Designing an antibody Fv against ribosomal protein bS16

A helical lysine, with an asparagine beside it, marks this site on the bacterial small ribosomal subunit protein bS16. The binder is an antibody Fv with a heavy chain (HC) and a light chain (LC). All structures and outcomes here come from computed models assessed at the interface, and none is measured.

Target: MLAIKLKRIGKKHQPSFRIIIAEKRSKLGGGYVEDIGWLNPLTKNYSIKKDRVEYWLKNGAQPTDTVYNLLVKSGLINGPKRPKHSKKRSNENKE

Starting design: VH: EVQLVESGGGLVQPGGSLRLSCSASGFTFNEHRIHWVRQVPGKGLVWISFTNGDGDTTAYADSVRGRFIISRDNAKNTLYLEMNNLRGEDTAVYYCARLTVLYNDWGQGTLVTVSS VL: DIQLTQSPDSLAVSLGERATINCKSSQSFLESDGGVLFFNWYQQRPGQPPRLLIHWTFVRYSGVPDRFSGSGFGTDFTLTITSLQAEDVAIYYCQQSYDDVYTFGQGTKLEIK

Predicted starting complex, target first:
């Protein structure tokens, strides 16, 4: 199964990401199918090849949560932004 | 204006073979993953198979693996399902569909009846 | 081999009231980044092909009324219909697409009481 995910590159003072198409379960050294853009996490600037993203979505590629939010921001997908609550389940109301 | 039209259904004996076709129009067929889904009348939906737009990636449900072969002819905008060694449990309406999350297009279905 | 089990198998609800349909997955999607993005809901009215209502757990498909909503986490997913209308009489299916294997729930029949 293919995913649309971020690949971290750059240095501690200059972090950057590539936006790639790759197997979701790929291990270290598993390469990627296509490089479709970049994201600067400090400036929030990005570039996305919209036609390539649309092609892969038409063929079942799955965005990660972070990529999903980027696609919503870019207008390629209509939908609510997903909140970042992945670290813990919030149901502690029951004693 | 998107249309998916299935054909090739009919009555066939157990152990027989049948080939279904799905004619597509109104979209760029060779860019889309397309699926076969079946439904026994009065019962639920059962996914069967897909093939990617370029035809190089396929997948099958366990119940049909080794008996059914999905294929496509992008020059003719047509999806196929070759069904071999048919059984009574294969009796159903067969749909072709786009199930990718951005699209919602289903054909009207073609009935396959496997009976003695 | 992910299995989806819906509950209830059928329900009857008065016009204008709320209907709730549950779907339980045999596997959690949480260990997968974007795990809730594999889950969808379909509606099938009598004599018609299915149509997509909700994709990615919570996103309404184009043209779907806002009385339909979806939610879910882990193995538990829910379709909610508020202000039930007569045209909502249908069978509802949950569906997942994890790892390029597609599975539908068994269906839930919704009727007007």
């Amino acid at each position: 199964m293919l995913a649309i995910k971020l690949k971290r590159i750059g240095k501690k003072h200059q972090p950057s990401f590539r936006i790639i198409i790759a197997e979701k379960r790929s291990k270290l050294g598993g390469g990627y199918v296509e490089d479709i853009g970049w994201l600067n996490p400090l400036t929030k600037n990005y570039s996305i090849k919209k036609d390539r993203v649309e092609y892969w979505l038409k063929n079942g590629a799955q965005p990660t949560d972070t990529v999903y939010n980027l696609l919503v921001k870019s207008g390629l997908i209509n939908g609510p932004k997903r909140p970042k609550h992945s670290k813990k389940r919030s149901n502690e109301n029951k004693e | 204006e998107v249309q998916l039209v299935e054909s090739g259904g009919g009555l066939v004996q157990p152990g027989g073979s049948l080939r279904l076709s799905c004619s597509a129009s109104g979209f760029t067929f060779n860019e889309h993953r397309i699926h076969w889904v079946r439904q026994v009348p009065g019962k639920g939906l059962v996914w069967i198979s897909f093939t990617n737009g370029d035809g190089d990636t396929t997948a099958y449900a366990d119940s049909v693996r080794g008996r059914f072969i999905i294929s496509r002819d992008n020059a003719k905008n047509t999806l196929y399902l070759e069904m071999n060694n048919l059984r009574g449990e294969d009796t159903a309406v067969y749909y072709c569909a786009r199930l990718t999350v951005l699209y919602n297009d289903w054909g009207q279905g073609t009935l396959v009846t496997v009976s003695s | 081999d992910i299995q989806l089990t819906q509950s209830p198998d059928s329900l009857a609800v008065s016009l204008g009231e709320r209907a709730t349909i549950n779907c339980k997955s045999s596997q959690s999607f949480l260990e997968s980044d974007g795990g809730v993005l594999f889950f969808n809901w379909y509606q099938q009215r009598p004599g018609q092909p299915p149509r997509l209502l909700i994709h990615w757990t919570f996103v309404r498909y184009s043209g779907v009324p806002d009385r339909f909503s979806g939610s879910g986490f882990g193995t538990d997913f829910t379709l909610t219909i508020t202000s039930l209308q007569a045209e909502d009489v249908a069978i509802y299916y949950c569906q997942q697409s994890y790892d390029d294997v597609y599975t539908f729930g068994q269906g839930t029949k919704l009727e007007i009481k």

Numbering runs sequentially along each chain, not by an antibody scheme. Binder residues carry HC or LC, and all others belong to the target. At the start, the HC loops gather around the lysine and asparagine, K58 and N59, while the LC reaches K24, R25, the stretch from Q62 to Y68, and the loop around P80. Each step alters the parent, meaning the best design so far, and is compared with it.

Step 1. Problem: What verdict would you give HC R33H with HC N52R for binding the target? Solution: Unfavourable; predicted binding drops sharply. In the parent, HC R33 of CDR-H1 hydrogen-bonds to K58 and N59, and HC N52 of CDR-H2 rests against N59. The variant has no reliable pose. A ring in place of a flexible chain, or a bulky arginine next door, may disturb the fit around N59.

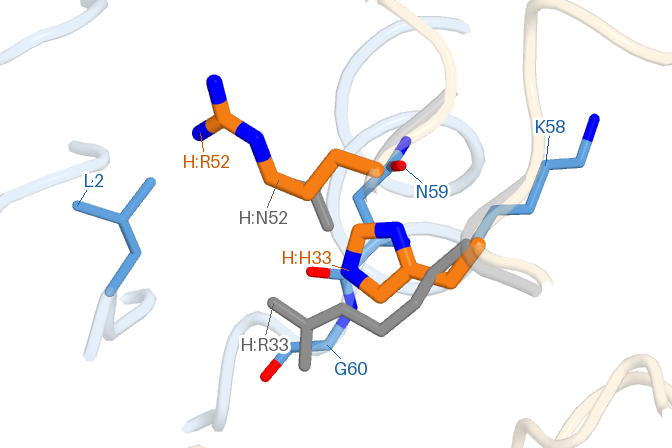
HC R33H and HC N52R overlaid on the parent's pose near target K58, N59 and G60, with old side chains gray, new ones orange and target residues blue. Throughout, dashed lines are the polar contacts of just the one model drawn; a bond that most other predictions lack is treated as absent in the text.

Step 2. Problem: Can the variant with HC N52S, LC S97T and LC V101P out-bind the parent? Solution: Yes, it is predicted to, and it becomes the parent. HC S52 only grazes N59. In CDR-L3, LC T97 gains a backbone hydrogen bond to Q62, while LC P101, like the valine before it, makes no lasting contact. The pose shifts, bringing LC Y98 to K24, HC L102 to I77 and LC W56 to P80, though some older contacts loosen. Better seating may explain the gain, but no single substitution can be credited.

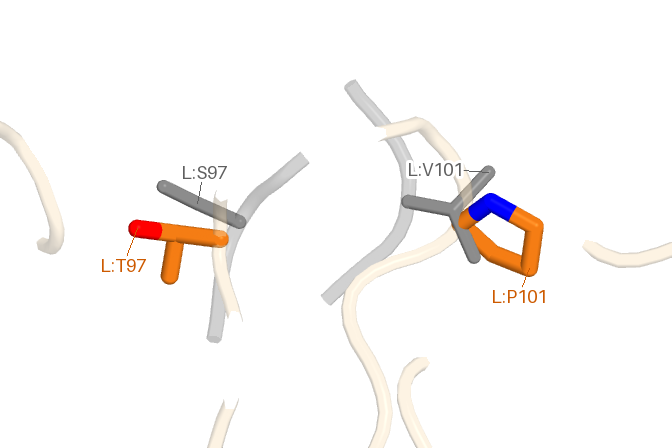
LC S97T and LC V101P, with no target residue near enough to be drawn.

Step 3. Problem: Identify the impact of HC G53D with LC S32D on binding strength. Solution: Predicted strength decreases greatly. The backbone of HC G53 hydrogen-bonds to N59 in the parent, and LC S32 lies just within reach of D65. The variant cannot be placed with confidence. One aspartate may crowd the CDR-H2 turn, and the other may be repelled by D65.

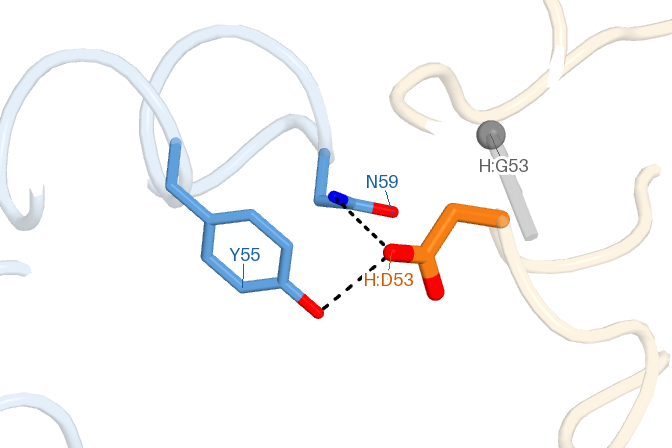
HC G53D beside target Y55 and N59.

Step 4. Problem: State how HC T100V with HC V101A alters the interaction with the target. Solution: The modelled interaction is much diminished. In CDR-H3, HC V100 keeps the threonine's packing on K58 and adds G60, but HC A101 loses the valine's light touch on A61 and P63. The pose moves, and although new contacts form elsewhere, LC W56 leaves P80. Alanine may be too small to support this part of the interface.

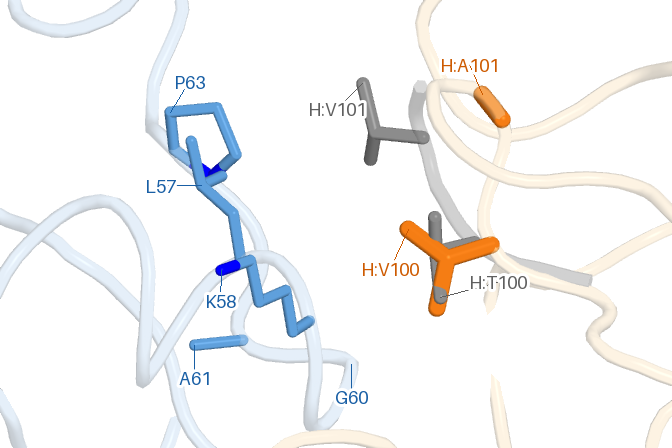
HC T100V and HC V101A among target L57, K58, G60, A61 and P63.

Step 5. Problem: What is your verdict on LC D33F with LC Y98R? Solution: Unfavourable; computed binding falls a long way. In the parent, LC D33 of CDR-L1 sits on T64 and hydrogen-bonds to the D65 backbone despite their like charges, while LC Y98 lies against K24. No dependable pose remains. Phenylalanine cannot make that side-chain hydrogen bond, and arginine brings positive charge toward K24 and R25, so either could be responsible.

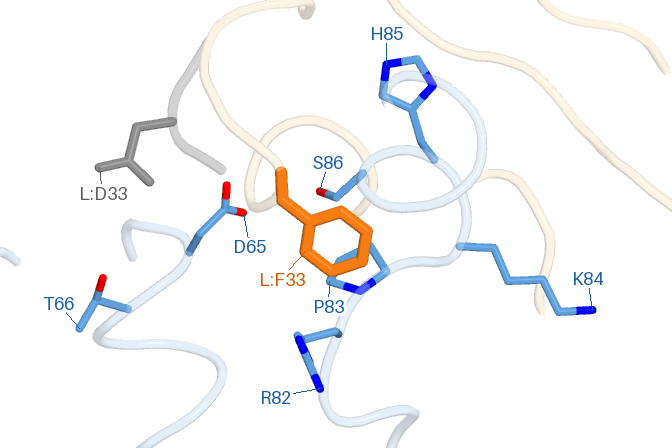
LC D33F superposed on the parent's pose, with target D65, T66 and R82 through S86.

Step 6. Problem: Can HC R33Y, HC Y103D and LC L30N together beat the parent? Solution: No, the prediction falls far short. The parent's HC Y103 and LC L30 only brush K58 and H85 respectively, whereas HC R33 is closely engaged with K58 and N59. That makes the arginine's replacement the likeliest cause, though the variant's pose is too uncertain to tell.

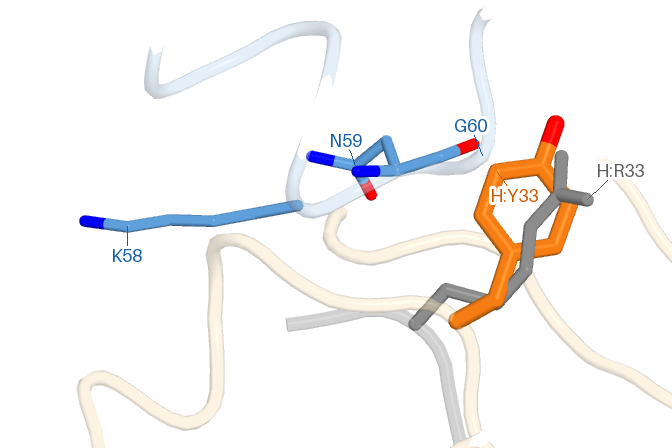
HC R33Y superposed on the parent's pose near target K58, N59 and G60.

Step 7. Problem: Identify the effect of HC Y103T, LC F38L and LC D99E on binding strength. Solution: The model shows a large decrease. HC T103 loses the tyrosine's marginal contact with K58. LC L38 merely skims K24 and Q62, where phenylalanine lay against Q62, while LC E99 preserves the salt bridge to R25. HC R33 also loses its hydrogen bond to the N59 backbone. Keeping the charge pair apparently cannot offset a looser fit elsewhere.

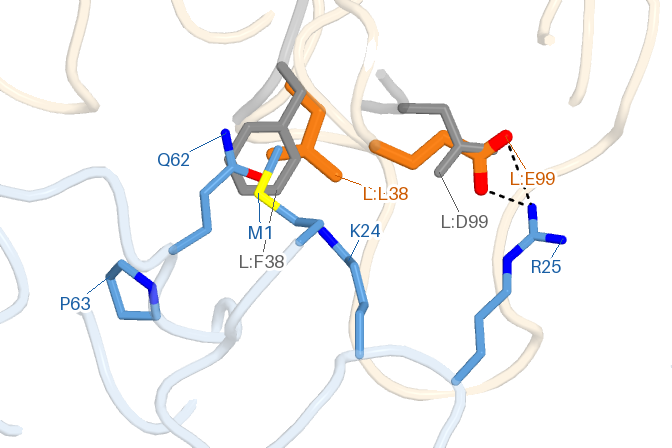
LC D99E and LC F38L near target M1, K24, R25, Q62 and P63.

Step 8. Problem: State how HC T100V, LC E31G and LC Y98V change the interaction. Solution: It is predicted to be greatly diminished. HC V100 again covers K58 and G60, and LC position 31 makes no stable contact before or after. LC V98 keeps the backbone hydrogen bond to K24 but loses the ring's packing there. Despite added HC contacts, LC W56 slips off P80, as in step 4, so both the missing ring and HC V100 are suspects.

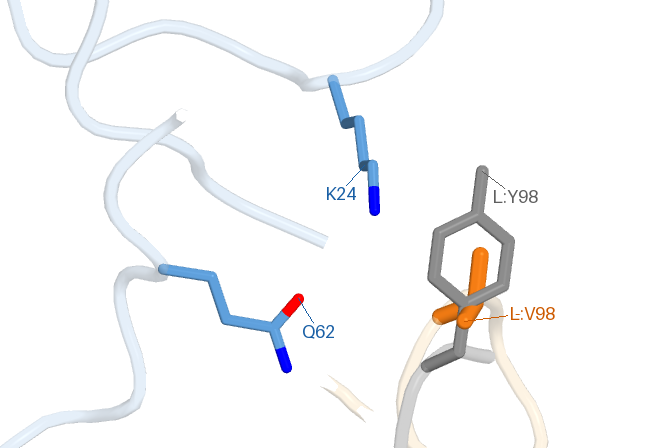
LC Y98V beside target K24 and Q62.

Step 9. Problem: How would you judge HC V101I, LC V36L and LC F58N? Solution: Favourable; predicted binding goes up, and all three carry forward. HC I101 packs against L57 and P63, where valine hardly reached the target. LC L36 moves from P83 and H85 to R82. In CDR-L2, LC N58 trades the ring's packing on P83, K84 and H85 for a hydrogen bond to R82, which also bonds to the LC W56 backbone. Fuller hydrophobic packing and a polar partner for R82 may both contribute.

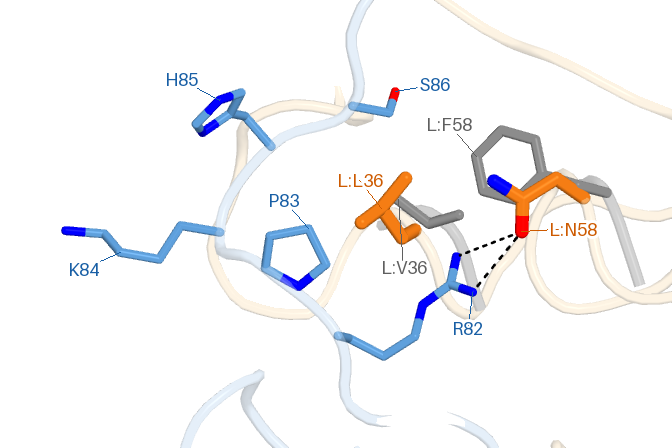
LC F58N and LC V36L alongside target R82 through S86.

Step 10. Problem: Can HC H32Y with HC L102V out-bind the parent? Solution: Yes, according to the model, and this is the new parent. HC Y32 lies on K58 as histidine did, while HC V102 gives up leucine's packing on L57 and I77 for a faint contact with I77. LC L37 gains R82, but LC L36 loosens from it, HC T100 loosens from K58, and HC E31 loses its backbone bond to N59. Tyrosine may cover the lysine's hydrocarbon stem better, but the contacts do not explain the gain.

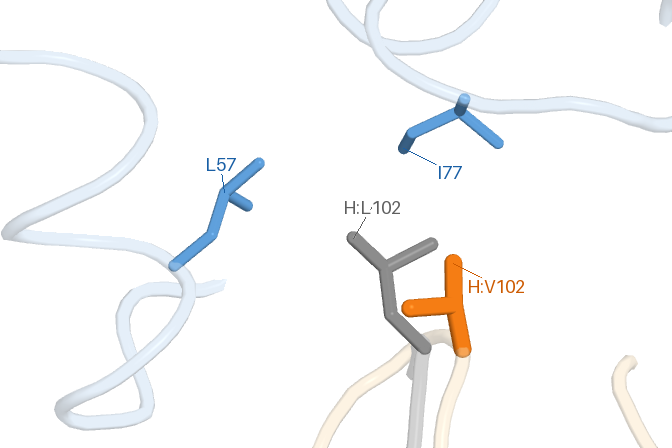
HC L102V near target L57 and I77.

Step 11. Problem: Identify the impact of LC D33E, LC L37V and LC Y98S. Solution: Expected binding strength decreases steeply. LC E33 abandons T64 and D65 for a salt bridge with K5, and LC G34 loses its backbone bond to D65. LC V37 no longer packs on Y68 and scarcely reaches R82, while LC S98 retains only the backbone bond to K24. The new charge pair seems a poor trade for CDR-L1's close fit and the tyrosine's packing.

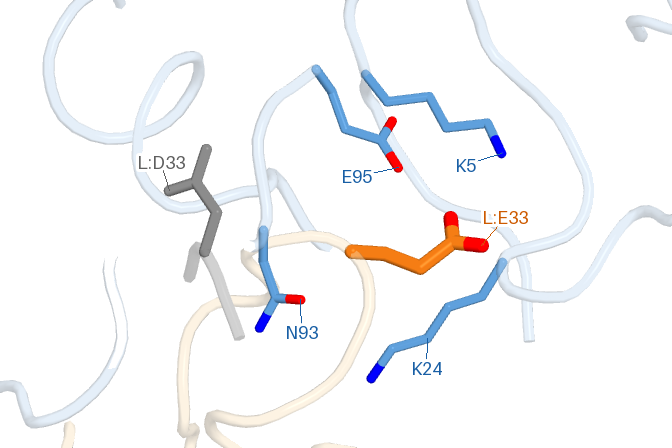
LC D33E with the parent laid onto the new pose, showing target K5, K24, N93 and E95.

Step 12. Problem: State how HC I101V, LC Y98L and LC D99S alter the interaction. Solution: The computed interaction is much weaker. HC I101 packs on P63 and I77 in this parent, whereas valine just grazes P63. LC L98 keeps the backbone bond to K24 without packing on it, and neutral LC S99 swaps the R25 salt bridge for a slight touch on M1. LC G34 and LC W56 also let go of D65 and I77 respectively. Each substitution removes a contact, so the cost may be shared.

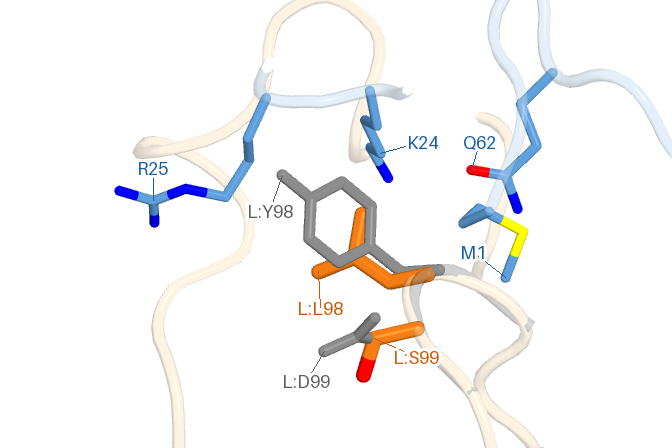
LC Y98L and LC D99S near target M1, K24, R25 and Q62.

Step 13. Problem: What verdict would you give LC E31V, LC G34K and LC L36W? Solution: Unfavourable; predicted binding goes far down. Of these CDR-L1 positions, only LC G34 is firmly engaged in the parent, through its backbone bond to D65. LC L36 is at the edge of R82, and LC E31 has no persistent partner. The model finds no trustworthy pose, perhaps because the loop needs glycine's flexibility or lacks room for tryptophan.

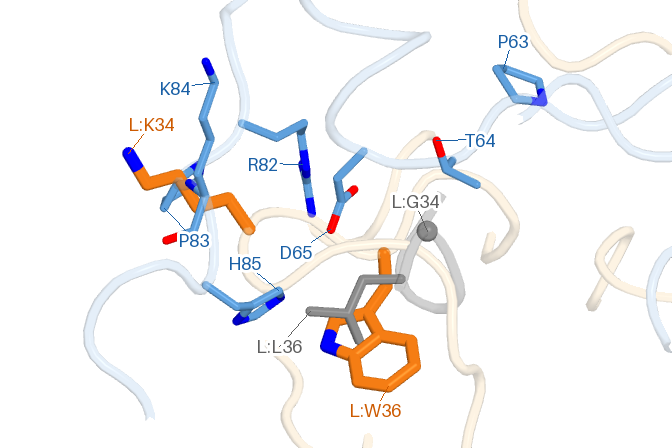
LC L36W and LC G34K overlaid on the parent's pose, with target P63 through D65 and R82 through H85.

Step 14. Problem: Can HC Y32D, LC F38I and LC Y98S together outdo the parent? Solution: No, they are predicted to fall well short. The substitutions remove the aromatic rings that rest on K58, Q62 and K24 respectively, and the pose becomes uncertain. Aspartate could in principle pair with K58, but these long polar side chains may be better served by a broad face to lie against.

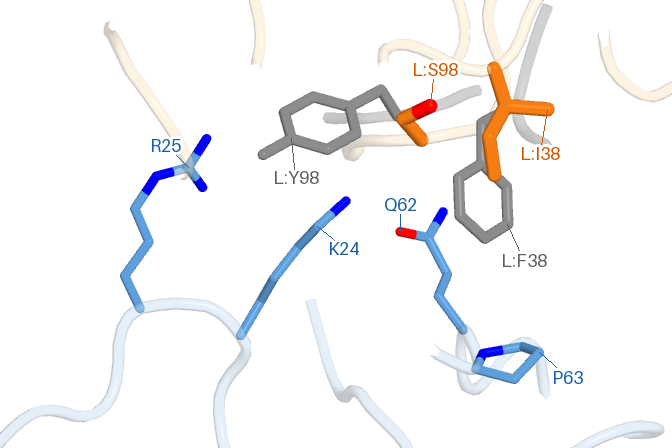
LC Y98S and LC F38I overlaid on the parent's pose near target K24, R25, Q62 and P63.

Step 15. Problem: Identify what HC R33Y, LC N58F and LC Y98L do to binding strength. Solution: Modelled strength decreases sharply, with no reliable pose. The changes replace the arginine at N59, the asparagine that hydrogen-bonds to R82 and the ring on K24. Phenylalanine at LC position 58 allowed a pose in earlier parents, so the other substitutions are likelier to be what unseats the binder.

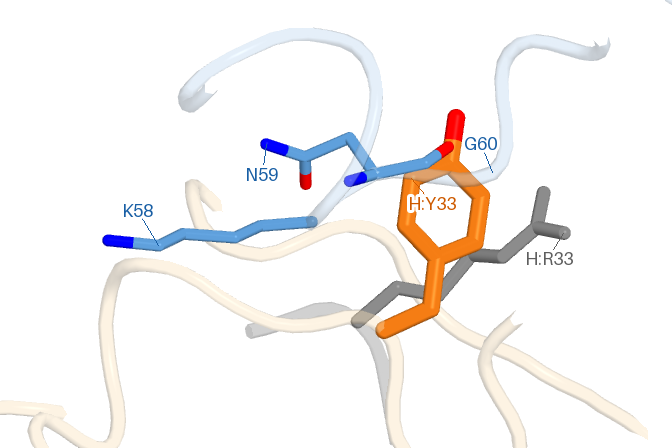
HC R33Y laid onto the parent's pose beside target K58, N59 and G60.

Step 16. Problem: State how HC E31D, HC R33Y and LC Y98L affect the interaction. Solution: It is greatly diminished in the prediction. HC E31 forms a salt bridge with K58 in the parent, and the shorter aspartate might not reach. With no convincing pose, however, its effect cannot be separated from those of the other substitutions, which repeat the changes at N59 and K24 made in step 15.

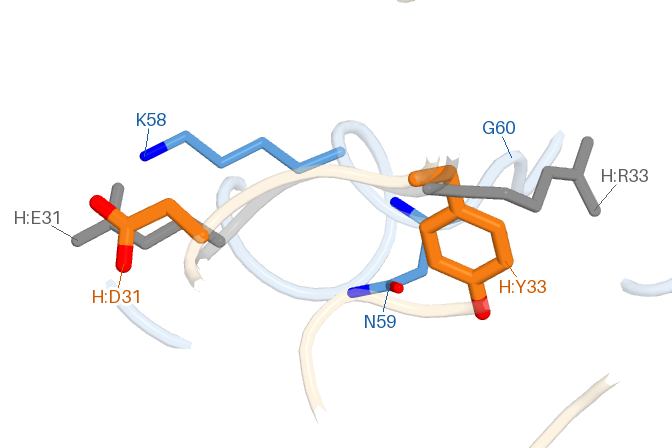
HC R33Y and HC E31D laid onto the parent's pose near target K58, N59 and G60.

Step 17. Problem: What is your verdict on HC T100I with HC V102Y? Solution: Neutral; predicted binding is about flat, and the parent stays. HC I100 packs on K58, which threonine only brushes in this parent, and HC Y102 exchanges valine's faint contact with I77 for packing on L57. The added contacts bring no clear benefit, suggesting that bulk here is tolerated more than needed.

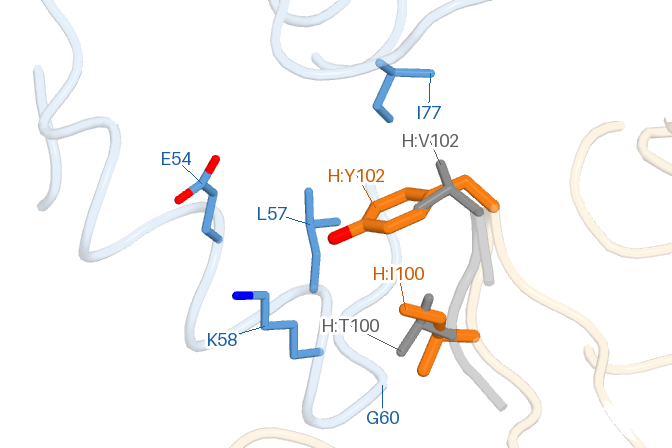
HC T100I and HC V102Y among target E54, L57, K58, G60 and I77.

Step 18. Problem: Can HC R33K, HC T100I and LC Y98W out-bind the parent? Solution: No, the prediction is roughly a tie, so the parent is kept. HC K33 retains the backbone pairing with K58 and the packing on N59, but loses the hydrogen bond to the N59 backbone. HC I100 again meets K58. LC W98 preserves both the packing and the backbone bond at K24, and adds a backbone bond to Q62. Lysine and tryptophan probably serve because they keep the character of the residues they replace.

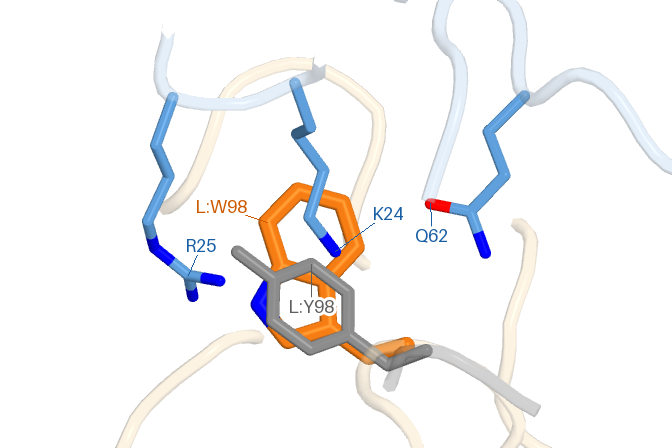
LC Y98W beside target K24, R25 and Q62.

The best design overall is that of step 10, with a confidently modelled interface and far better predicted binding than the start. It carries HC H32Y, HC N52S, HC V101I, HC L102V, LC V36L, LC F58N, LC S97T and LC V101P.

Final design: VH: EVQLVESGGGLVQPGGSLRLSCSASGFTFNEYRIHWVRQVPGKGLVWISFTSGDGDTTAYADSVRGRFIISRDNAKNTLYLEMNNLRGEDTAVYYCARLTIVYNDWGQGTLVTVSS VL: DIQLTQSPDSLAVSLGERATINCKSSQSFLESDGGLLFFNWYQQRPGQPPRLLIHWTNVRYSGVPDRFSGSGFGTDFTLTITSLQAEDVAIYYCQQTYDDPYTFGQGTKLEIK

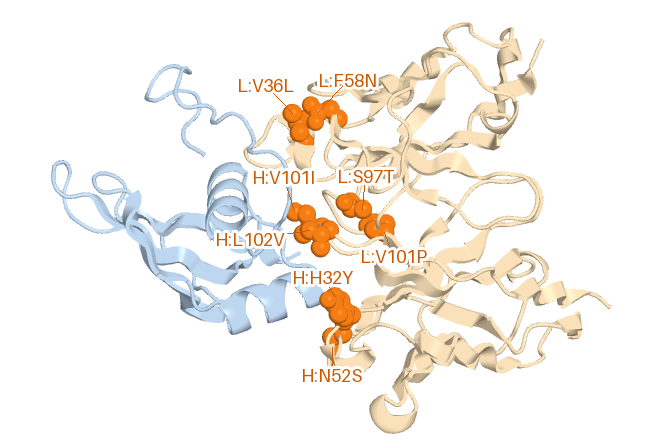
The whole final complex, with the target pale blue, the binder pale orange and side chains that differ from the start as orange spheres.

What does this target want from a binder? Since every step combines substitutions, the preferences are inferences. Around K58 and N59, the predictions favor an acid at HC E31, a ring at HC Y32, a long, flexible, positive side chain at HC position 33, and glycine at HC position 53. At P63 and I77 they favor a hydrophobic side chain as large as HC I101.

Across the rest of the site, they favor a large aromatic at LC position 98 against K24, an acid at LC position 99 for R25, and LC F38 and LC T97 at Q62. The compact pair LC D33 and LC G34 fits T64 and D65. Hydrophobic LC L37, LC W56 and LC V59 together cover Y68, I77 and P80, with polar LC N58 meeting R82.

The predictions argue against rings at HC position 33, non-aromatic residues at LC positions 38 and 98, smaller side chains at HC position 101, and larger ones at either glycine or at LC D33. At HC position 100, isoleucine appears tolerated, while valine occurs only in much weaker predictions. Extra contacts or a new salt bridge do not by themselves improve modelled binding, especially when existing packing is given up.